Designing a minibinder for a Mesorhizobium SRPBCC protein

The target is an SRPBCC domain-containing protein from an unclassified Mesorhizobium.

Target sequence: MAVSSNLRSQASNSVLLRTRRSFDHAREAVYAAWVTPEIVRRWLFVSPGNKIISVQIEAHLGGLFSVDELNNEEMIKHWGHFTRVDPPRRLAFTLNVPKNFHGEARIAVDIAKTAEGCRLTLTQSVAGPENAERIWQGMFDGLTNVLQGRQAFERL

Starting binder sequence: MSEEEKDEELIAEKAKGLDPAELQAVMALSPVAVQGENEGKKLSPEEQAKYMRKYFLKIYKIFMEAKKKSQ

Modelled complex:
Amino acid sequence: MAVSSNLRSQASNSVLLRTRRSFDHAREAVYAAWVTPEIVRRWLFVSPGNKIISVQIEAHLGGLFSVDELNNEEMIKHWGHFTRVDPPRRLAFTLNVPKNFHGEARIAVDIAKTAEGCRLTLTQSVAGPENAERIWQGMFDGLTNVLQGRQAFERL
Amino acid sequence: MSEEEKDEELIAEKAKGLDPAELQAVMALSPVAVQGENEGKKLSPEEQAKYMRKYFLKIYKIFMEAKKKSQ
């Protein structure tokens, strides 16, 4: 029954997904949005209609993170630890979401400077759901919305 | 000098330690953090300004700690 999803999640070199998103903001802003809990709760691991009830982030090598999402009375826990913290360019972490997929994913984020802002490249390896790209791109839509709240530049 | 004026001087002093991209990031993200903490509650202008200063300093610290570790 789950053979096709296992095949996609068990790629021979363990890379399951590489996906990209361009932003009209400096990579420093995109980086800060990954590691600032009050901003993270606006876009990262947020499903429509669900409530984020806890965000903890220790953004340093070996530091822990957790994001708890509540769907009615079902808790969806997201947790792991940072394996690379190299602001404003790179962030890497492990990711466990047993409600969504089996195993421990490895996430690598690379934020490259561009002429108009930056380009984020995300690699997910080892584990993840079959629809991982749609899920990440949906969250990047949310991040774009968060960043657009600052497009109205105000003096003073 | 009022407490608000003292806070504004502190923020101006710390802003000198940020390069332009970092400063723009802090200025852009502080209102987003205020909204996230307050869950969309309407704030008076005074409350908004107070939280904006709080999150400026919080996000500023993220960049300063990152620079310190990368040296």
């Amino acid at each position: 029954m789950a053979v096709s999803s296992n095949l996609r999640s068990q790629a021979s070199n363990s890379v399951l997904l590489r996906t990209r998103r361009s932003f009209d903001h400096a990579r420093e802003a995109v980086y800060a949005a990954w590691v600032t809990p009050e901003i993270v709760r606006r876009w990262l691991f947020v499903s429509p209609g669900n409530k984020i009830i806890s965000v903890q982030i220790e953004a340093h090598l070996g530091g822990l993170f957790s994001v708890d999402e509540l769907n009615n009375e079902e808790m969806i826990k997201h947790w792991g630890h940072f394996t690379r913290v190299d602001p404003p360019r790179r962030l890497a972490f492990t990711l466990n979401v047993p409600k969504n997929f089996h195993g421990e994913a490895r996430i690598a984020v690379d934020i490259a400077k561009t002429a108009e802002g930056c380009r984020l490249t995300l690699t997910q390896s080892v584990a993840g759901p079959e629809n991982a790209e749609r899920i990440w791109q949906g969250m990047f839509d949310g991040l774009t919305n968060v960043l657009q709240g600052r497009q109205a530049f105000e003096r003073l | 000098m009022s407490e608000e004026e003292k806070d504004e001087e502190l923020i101006a002093e710390k802003a000198k330690g940020l390069d332009p991209a970092e400063l723009q990031a802090v200025m852009a993200l502080s209102p987003v953090a205020v909204q996230g903490e307050n869950e969309g509650k309407k704030l008076s202008p005074e409350e908004q300004a107070k939280y904006m200063r709080k999150y400026f300093l919080k996000i500023y610290k993220i960049f300063m700690e990152a620079k310190k570790k990368s040296q």

Every structure and binding outcome here is a computer prediction, not a measurement.

The first mutant changes binder alanine 25 to arginine in helix 2, and it is predicted to bind far worse than the starting design. Ala25 rests against the target's Glu28 and Ala29, whereas the mutant cannot be placed reliably on the target. Arginine could in principle pair with Glu28, but it may be too bulky for this spot.

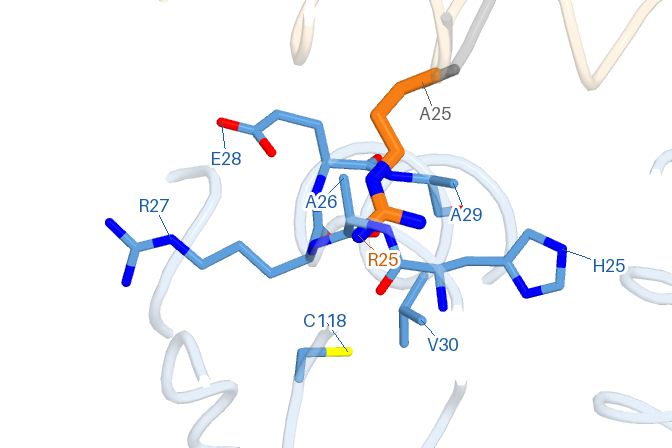
Alanine 25 to arginine, overlaid on the earlier pose near target Glu28 and Ala29, with the old side chain gray, the new one orange and target residues blue. Only one of the repeated predictions is pictured each time, with dashes for its possible hydrogen bonds; a bond that most other predictions lack is treated as absent in the text.

Replacing glutamine 24 with aspartate leaves predicted affinity about the same. Neither side chain at this helix 2 position keeps a contact with the target, so the starting sequence remains the working design.

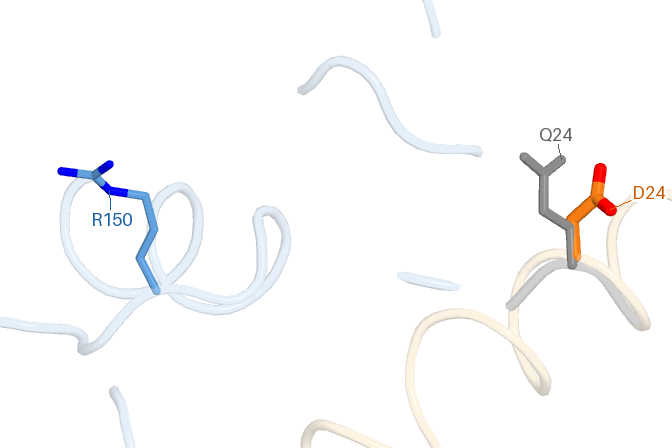
Glutamine 24 to aspartate, shown with target Arg150.

With alanine 25 to serine, the mutant ranks far higher and becomes the working design. Ser25 only grazes the target's His25, Ala26 and Ala29, but contacts appear elsewhere: binder Ala33 and Ile59 meet target Ile39, and binder Ile62 meets target Tyr31. A small polar residue may let both helices settle against the target in a way arginine cannot.

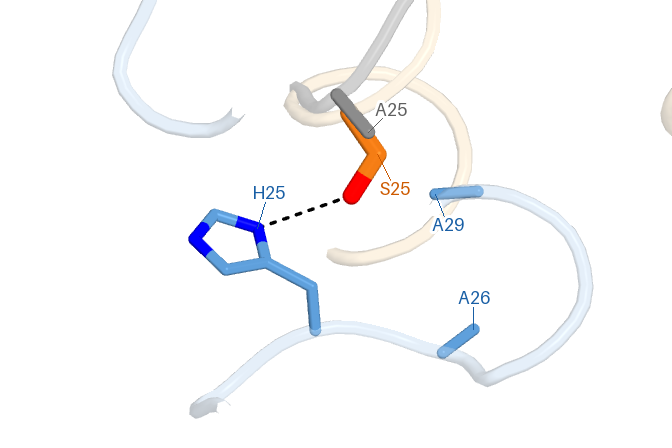
Alanine 25 to serine beside target His25, Ala26 and Ala29, with the old binder overlaid on the new pose.

The next mutant combines glutamate 39 to tyrosine, in a loop, with phenylalanine 63 to lysine, in helix 3. Predicted affinity falls sharply. Binder Glu39 had formed a salt bridge with target Arg41, and Phe63 had covered target Ala26, Glu28 and Ala29. No dependable complex emerges for the mutant, and either replacement could be responsible.

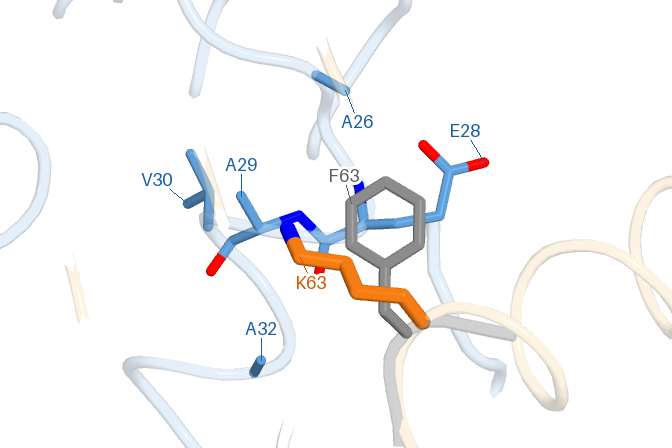
Phenylalanine 63 to lysine, overlaid on the earlier pose near target Ala26, Glu28 and Ala29.

Changing tyrosine 55 to histidine and serine 70 to aspartate, both in helix 3, gives a mutant expected to be a stronger binder. His55 stays against target Glu38 but lacks tyrosine's hydrogen bond to it. Asp70 keeps serine's contact with target Pro88 and adds salt bridges to target Arg27 and Arg89, which plausibly outweigh repulsion from the target's nearby Glu28. Binder Gly36 also gains a backbone hydrogen bond to target Arg41. Both replacements join the working design, their separate contributions unknown.

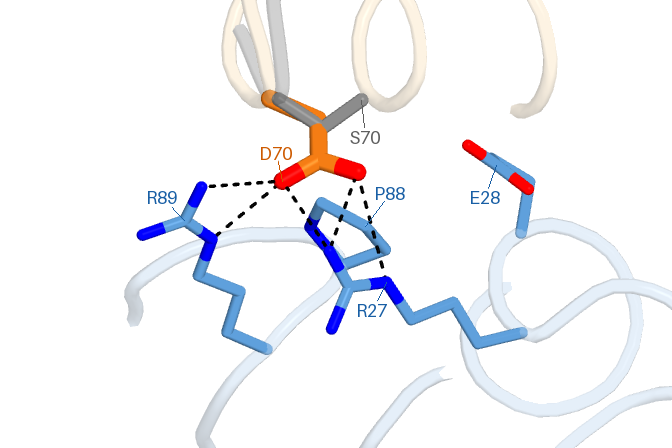
Serine 70 to aspartate among target Arg27, Glu28, Pro88 and Arg89.

Valine 34 to threonine, in helix 2, ranks far lower. Neither residue holds a contact with the target, yet binder Leu29 loses target Val146, and binder Val32 loses target Ile39 and Arg42. The effect appears indirect, and the contacts at position 34 do not explain it.

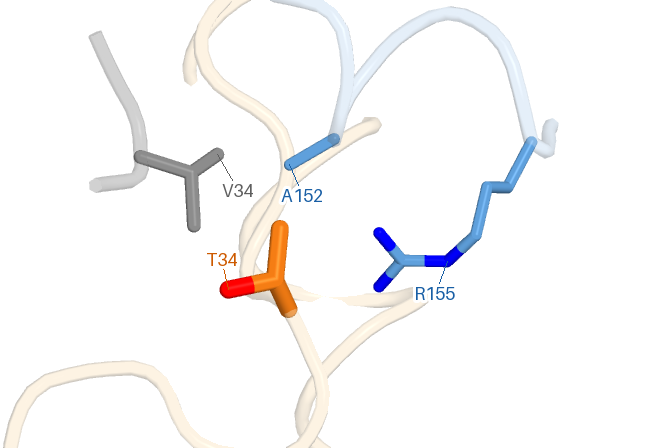
Valine 34 to threonine with target Ala152 and Arg155, the old binder overlaid on the new pose.

A mutant carrying glutamate 39 to valine and isoleucine 62 to tyrosine is predicted to bind much worse. Val39 merely brushes target Arg41, where glutamate made a salt bridge. Tyr62, in helix 3, lies against target Tyr31 and Ala32 as isoleucine did, but binder Leu29, Val32 and Ile59 lose target Val146, Gly149 and Ile39, respectively. The larger ring may disturb the fit, though its effect cannot be separated from that of Val39.

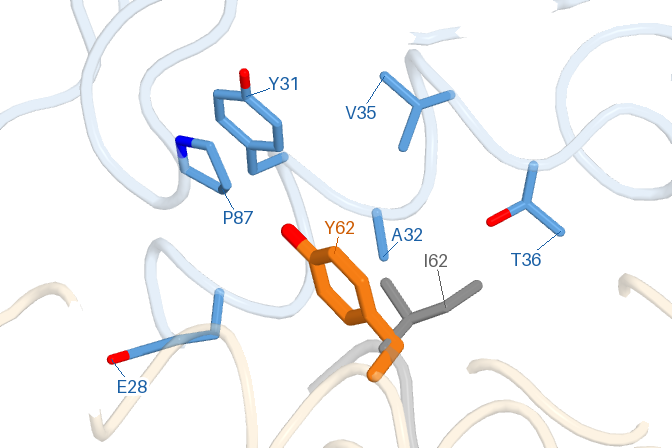
Isoleucine 62 to tyrosine near target Tyr31, Ala32 and Val35.

When helix 2 takes glutamine 35 to glutamate, predicted affinity falls steeply. Gln35 hydrogen-bonds to target Arg42 and leans on target Gln151. Glu35 forms a salt bridge with Arg42 but gives up Gln151, while binder Leu29, Val32 and Ala66 lose target Val146, Gly149 and Tyr31, respectively. The new charge pair apparently cannot make up for the lost packing.

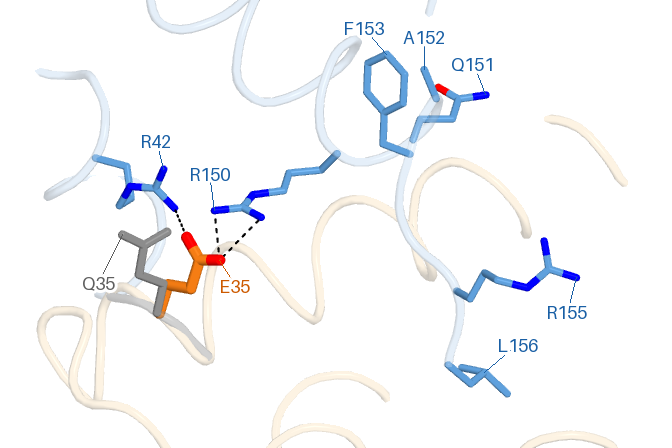
Glutamine 35 to glutamate, with target Arg42, Gln151 and their neighbors.

Valine 32 to asparagine together with glutamate 37 to serine, both in helix 2, is expected to make a far weaker binder. Val32 nestles among target Ile39, Arg42, Val146, Gly149 and Gln151, and Asn32 holds none of them. Ser37 gives up only a faint touch on target Glu38. Other contacts rearrange, with binder Leu29 gaining a backbone hydrogen bond to target Arg42 and Gly36 losing its bond to target Arg41. Putting a polar amide in a largely hydrophobic site is the likelier cause, although it is not tested alone.

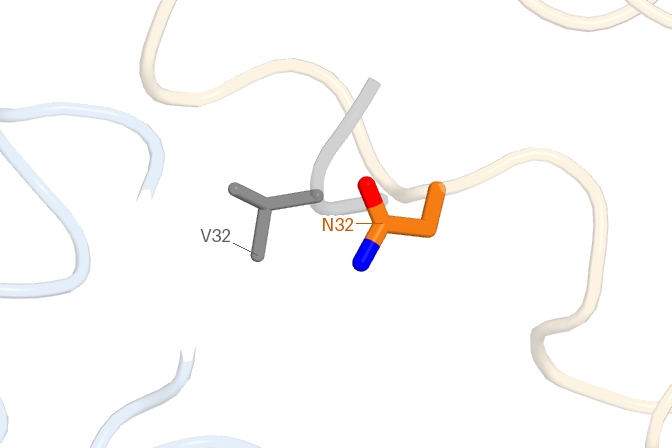
Valine 32 to asparagine, with the old binder overlaid on the new pose.

Three replacements arrive together: alanine 33 to glutamine, glycine 36 to serine and lysine 58 to glutamate. The mutant ranks far lower, with no trustworthy bound arrangement. In the working design, Ala33 touches target Ile39, Gly36 bonds through the backbone to target Arg41, and Lys58 in helix 3 pairs with target Glu38. Crowding along helix 2 and repulsion from Glu38 are both plausible causes.

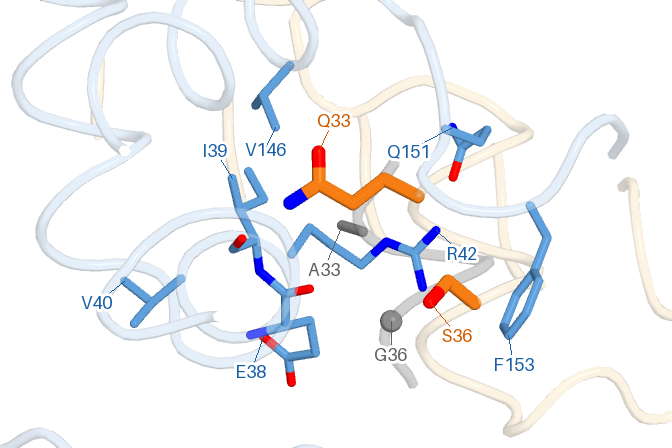
Alanine 33 to glutamine and glycine 36 to serine, overlaid on the earlier pose near target Glu38, Ile39 and Arg42.

Another mutant changes glycine 36 to alanine, histidine 55 to phenylalanine and aspartate 70 to lysine, and it is predicted to bind far worse. Its placement is too uncertain to read new contacts. Lysine puts a positive charge where Asp70 paired with target Arg27 and Arg89, which should be unfavorable, but the replacements beside target Arg41 and Glu38 may also contribute.

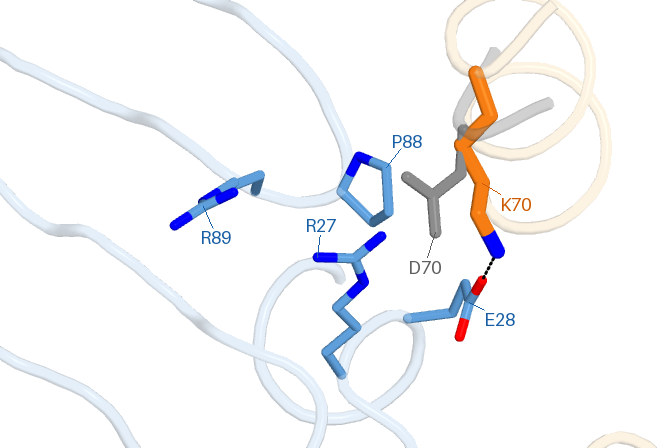
Aspartate 70 to lysine among target Arg27, Glu28, Pro88 and Arg89.

Lysine 14 to tyrosine, in helix 1, brings a large fall in predicted affinity. Neither side chain has a lasting target contact, although binder Leu29 loses target Val146 and binder Val32 loses target Gly149. The contacts do not reveal how the change reaches the interface.

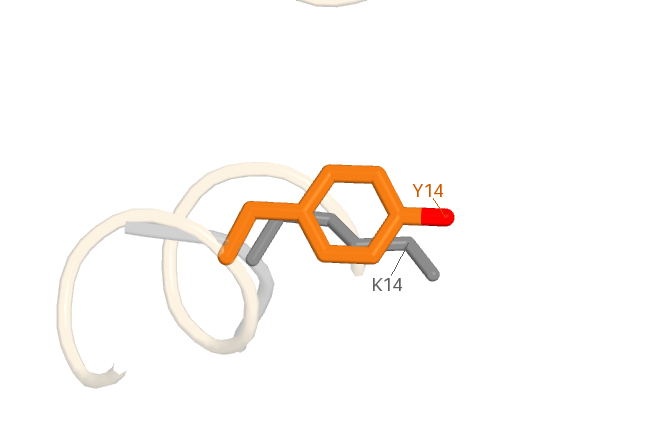
Lysine 14 to tyrosine on the binder.

The combination of glutamate 9 to lysine, glycine 17 to lysine and proline 31 to alanine is predicted to bind better, and it becomes the working design. Positions 9 and 17, in helix 1, engage the target neither before nor after, and Ala31 drops proline's glancing contact with target Gln151. Elsewhere, binder Glu39 adds a salt bridge to target Arg42 and Ile62 reaches target Val35. Binder Leu29 loses target Val146, so that loss is not always costly. Removing glycine and proline may steady the helices, but no single replacement can be credited.

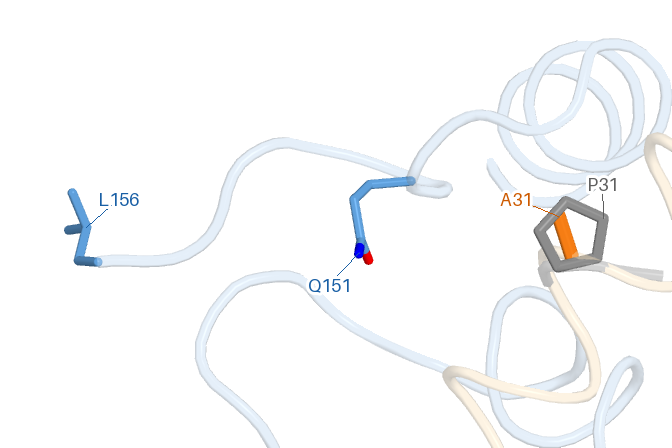
Proline 31 to alanine near target Gln151 and Leu156.

Shortening glutamate 39 to aspartate makes little difference to predicted affinity, and the replacement is not kept. The salt bridges to target Arg41 and Arg42 disappear, as do some contacts made by binder Ala33, Gly36 and Ile62, while Leu29 regains target Val146. Those bridges may be worth little, as is common for charge pairs exposed to water.

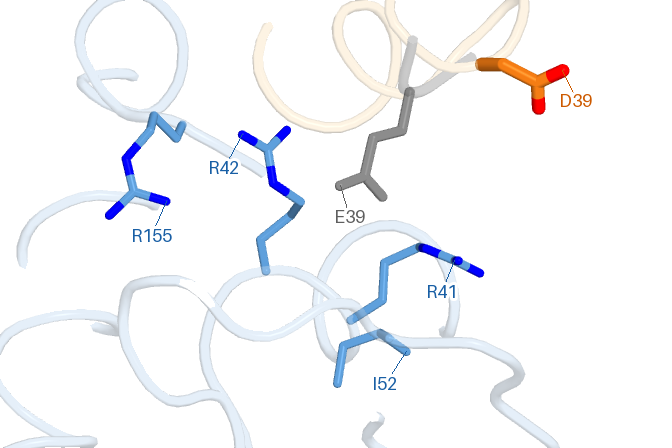
Glutamate 39 to aspartate near target Arg41 and Arg42.

Valine 34 to threonine returns on the current working design and ranks about level with it, so valine stays. Position 34 again holds no target contact. Binder Leu29 recovers target Val146, while Ala33 and Gly36 lose target Ile39 and Arg41. The contrast with the earlier large drop suggests that this replacement's effect depends on the surrounding sequence.

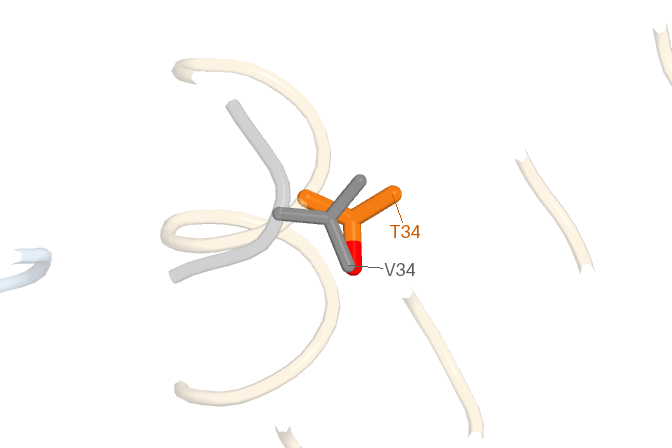
Valine 34 to threonine on the binder.

With phenylalanine 63 to glutamine, the mutant is predicted to bind about as well, and the working design is unchanged. Gln63 still lies against target Glu28 and Ala29, though not Ala26. Binder Ser25 loses a hydrogen bond to target His25, and Ile62 loses target Val35. An aromatic ring seems unnecessary here.

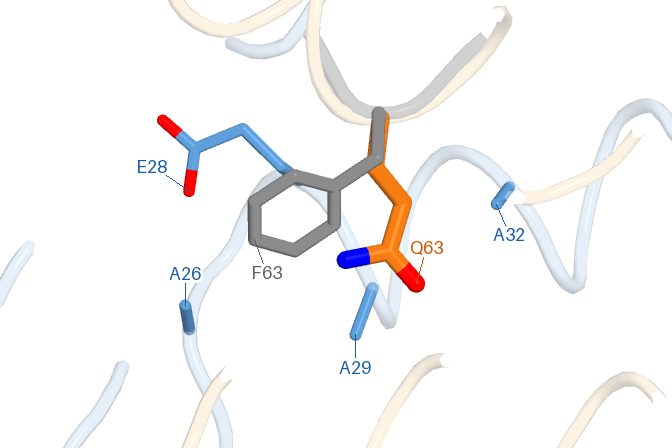
Phenylalanine 63 to glutamine beside target Ala26, Glu28, Ala29 and Ala32.

Changing glutamate 39 to proline leaves the ranking essentially unmoved, and glutamate is retained. Pro39 gives up the salt bridges to target Arg41 and Arg42 without forming a contact of its own, further evidence that this loop position needs no charge in the working design.

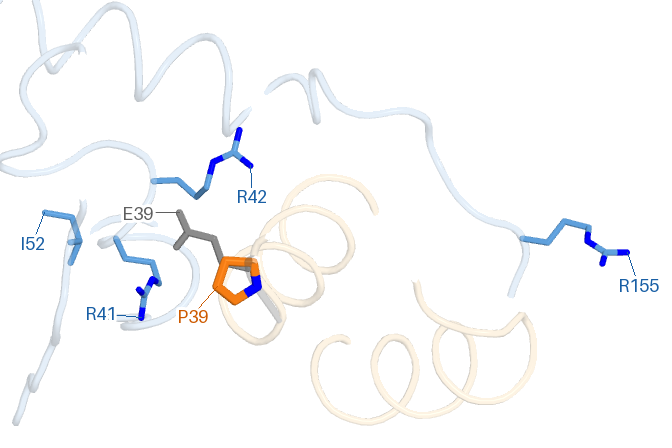
Glutamate 39 to proline near target Arg41 and Arg42.

The best design overall carries Lys9, Lys17, Ser25, Ala31, His55 and Asp70. It is expected to be a far stronger binder than the start, and its interface is predicted with confidence.

Final binder sequence: MSEEEKDEKLIAEKAKKLDPAELQSVMALSAVAVQGENEGKKLSPEEQAKYMRKHFLKIYKIFMEAKKKDQ

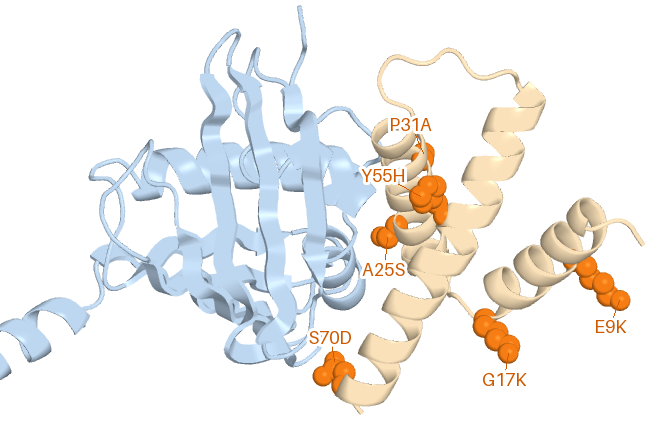
The whole final complex, with the target pale blue, the binder pale orange and side chains that differ from the start as orange spheres.

For this target, the predictions favor an interface carried by binder helices 2 and 3. On helix 2, the clearest preferences are a small serine at 25, hydrogen-bonded to target His25, and a neutral glutamine at 35, bonded to target Gln151. Hydrophobic Leu29, Val32 and Ala33 gather around target Ile39, with Val32 also reaching target Val146 and Gly149, while Gly36 bonds to target Arg41.

On helix 3, the favored design sets His55 and positive Lys58 by target Glu38, nonpolar Ile62 and Ala66 against target Tyr31, and negative Asp70 by target Arg27 and Arg89. These choices rest on contacts and combined replacements, so they are less certain. Binder positions 24, 39 and 63 tolerate some variety.

The predictions argue against arginine at 25, glutamate at 35 and, for unclear reasons, tyrosine at 14. More tentatively, they discourage a polar residue at 32, extra bulk at 33, 36 or 62, and reversed charges at 58 or 70.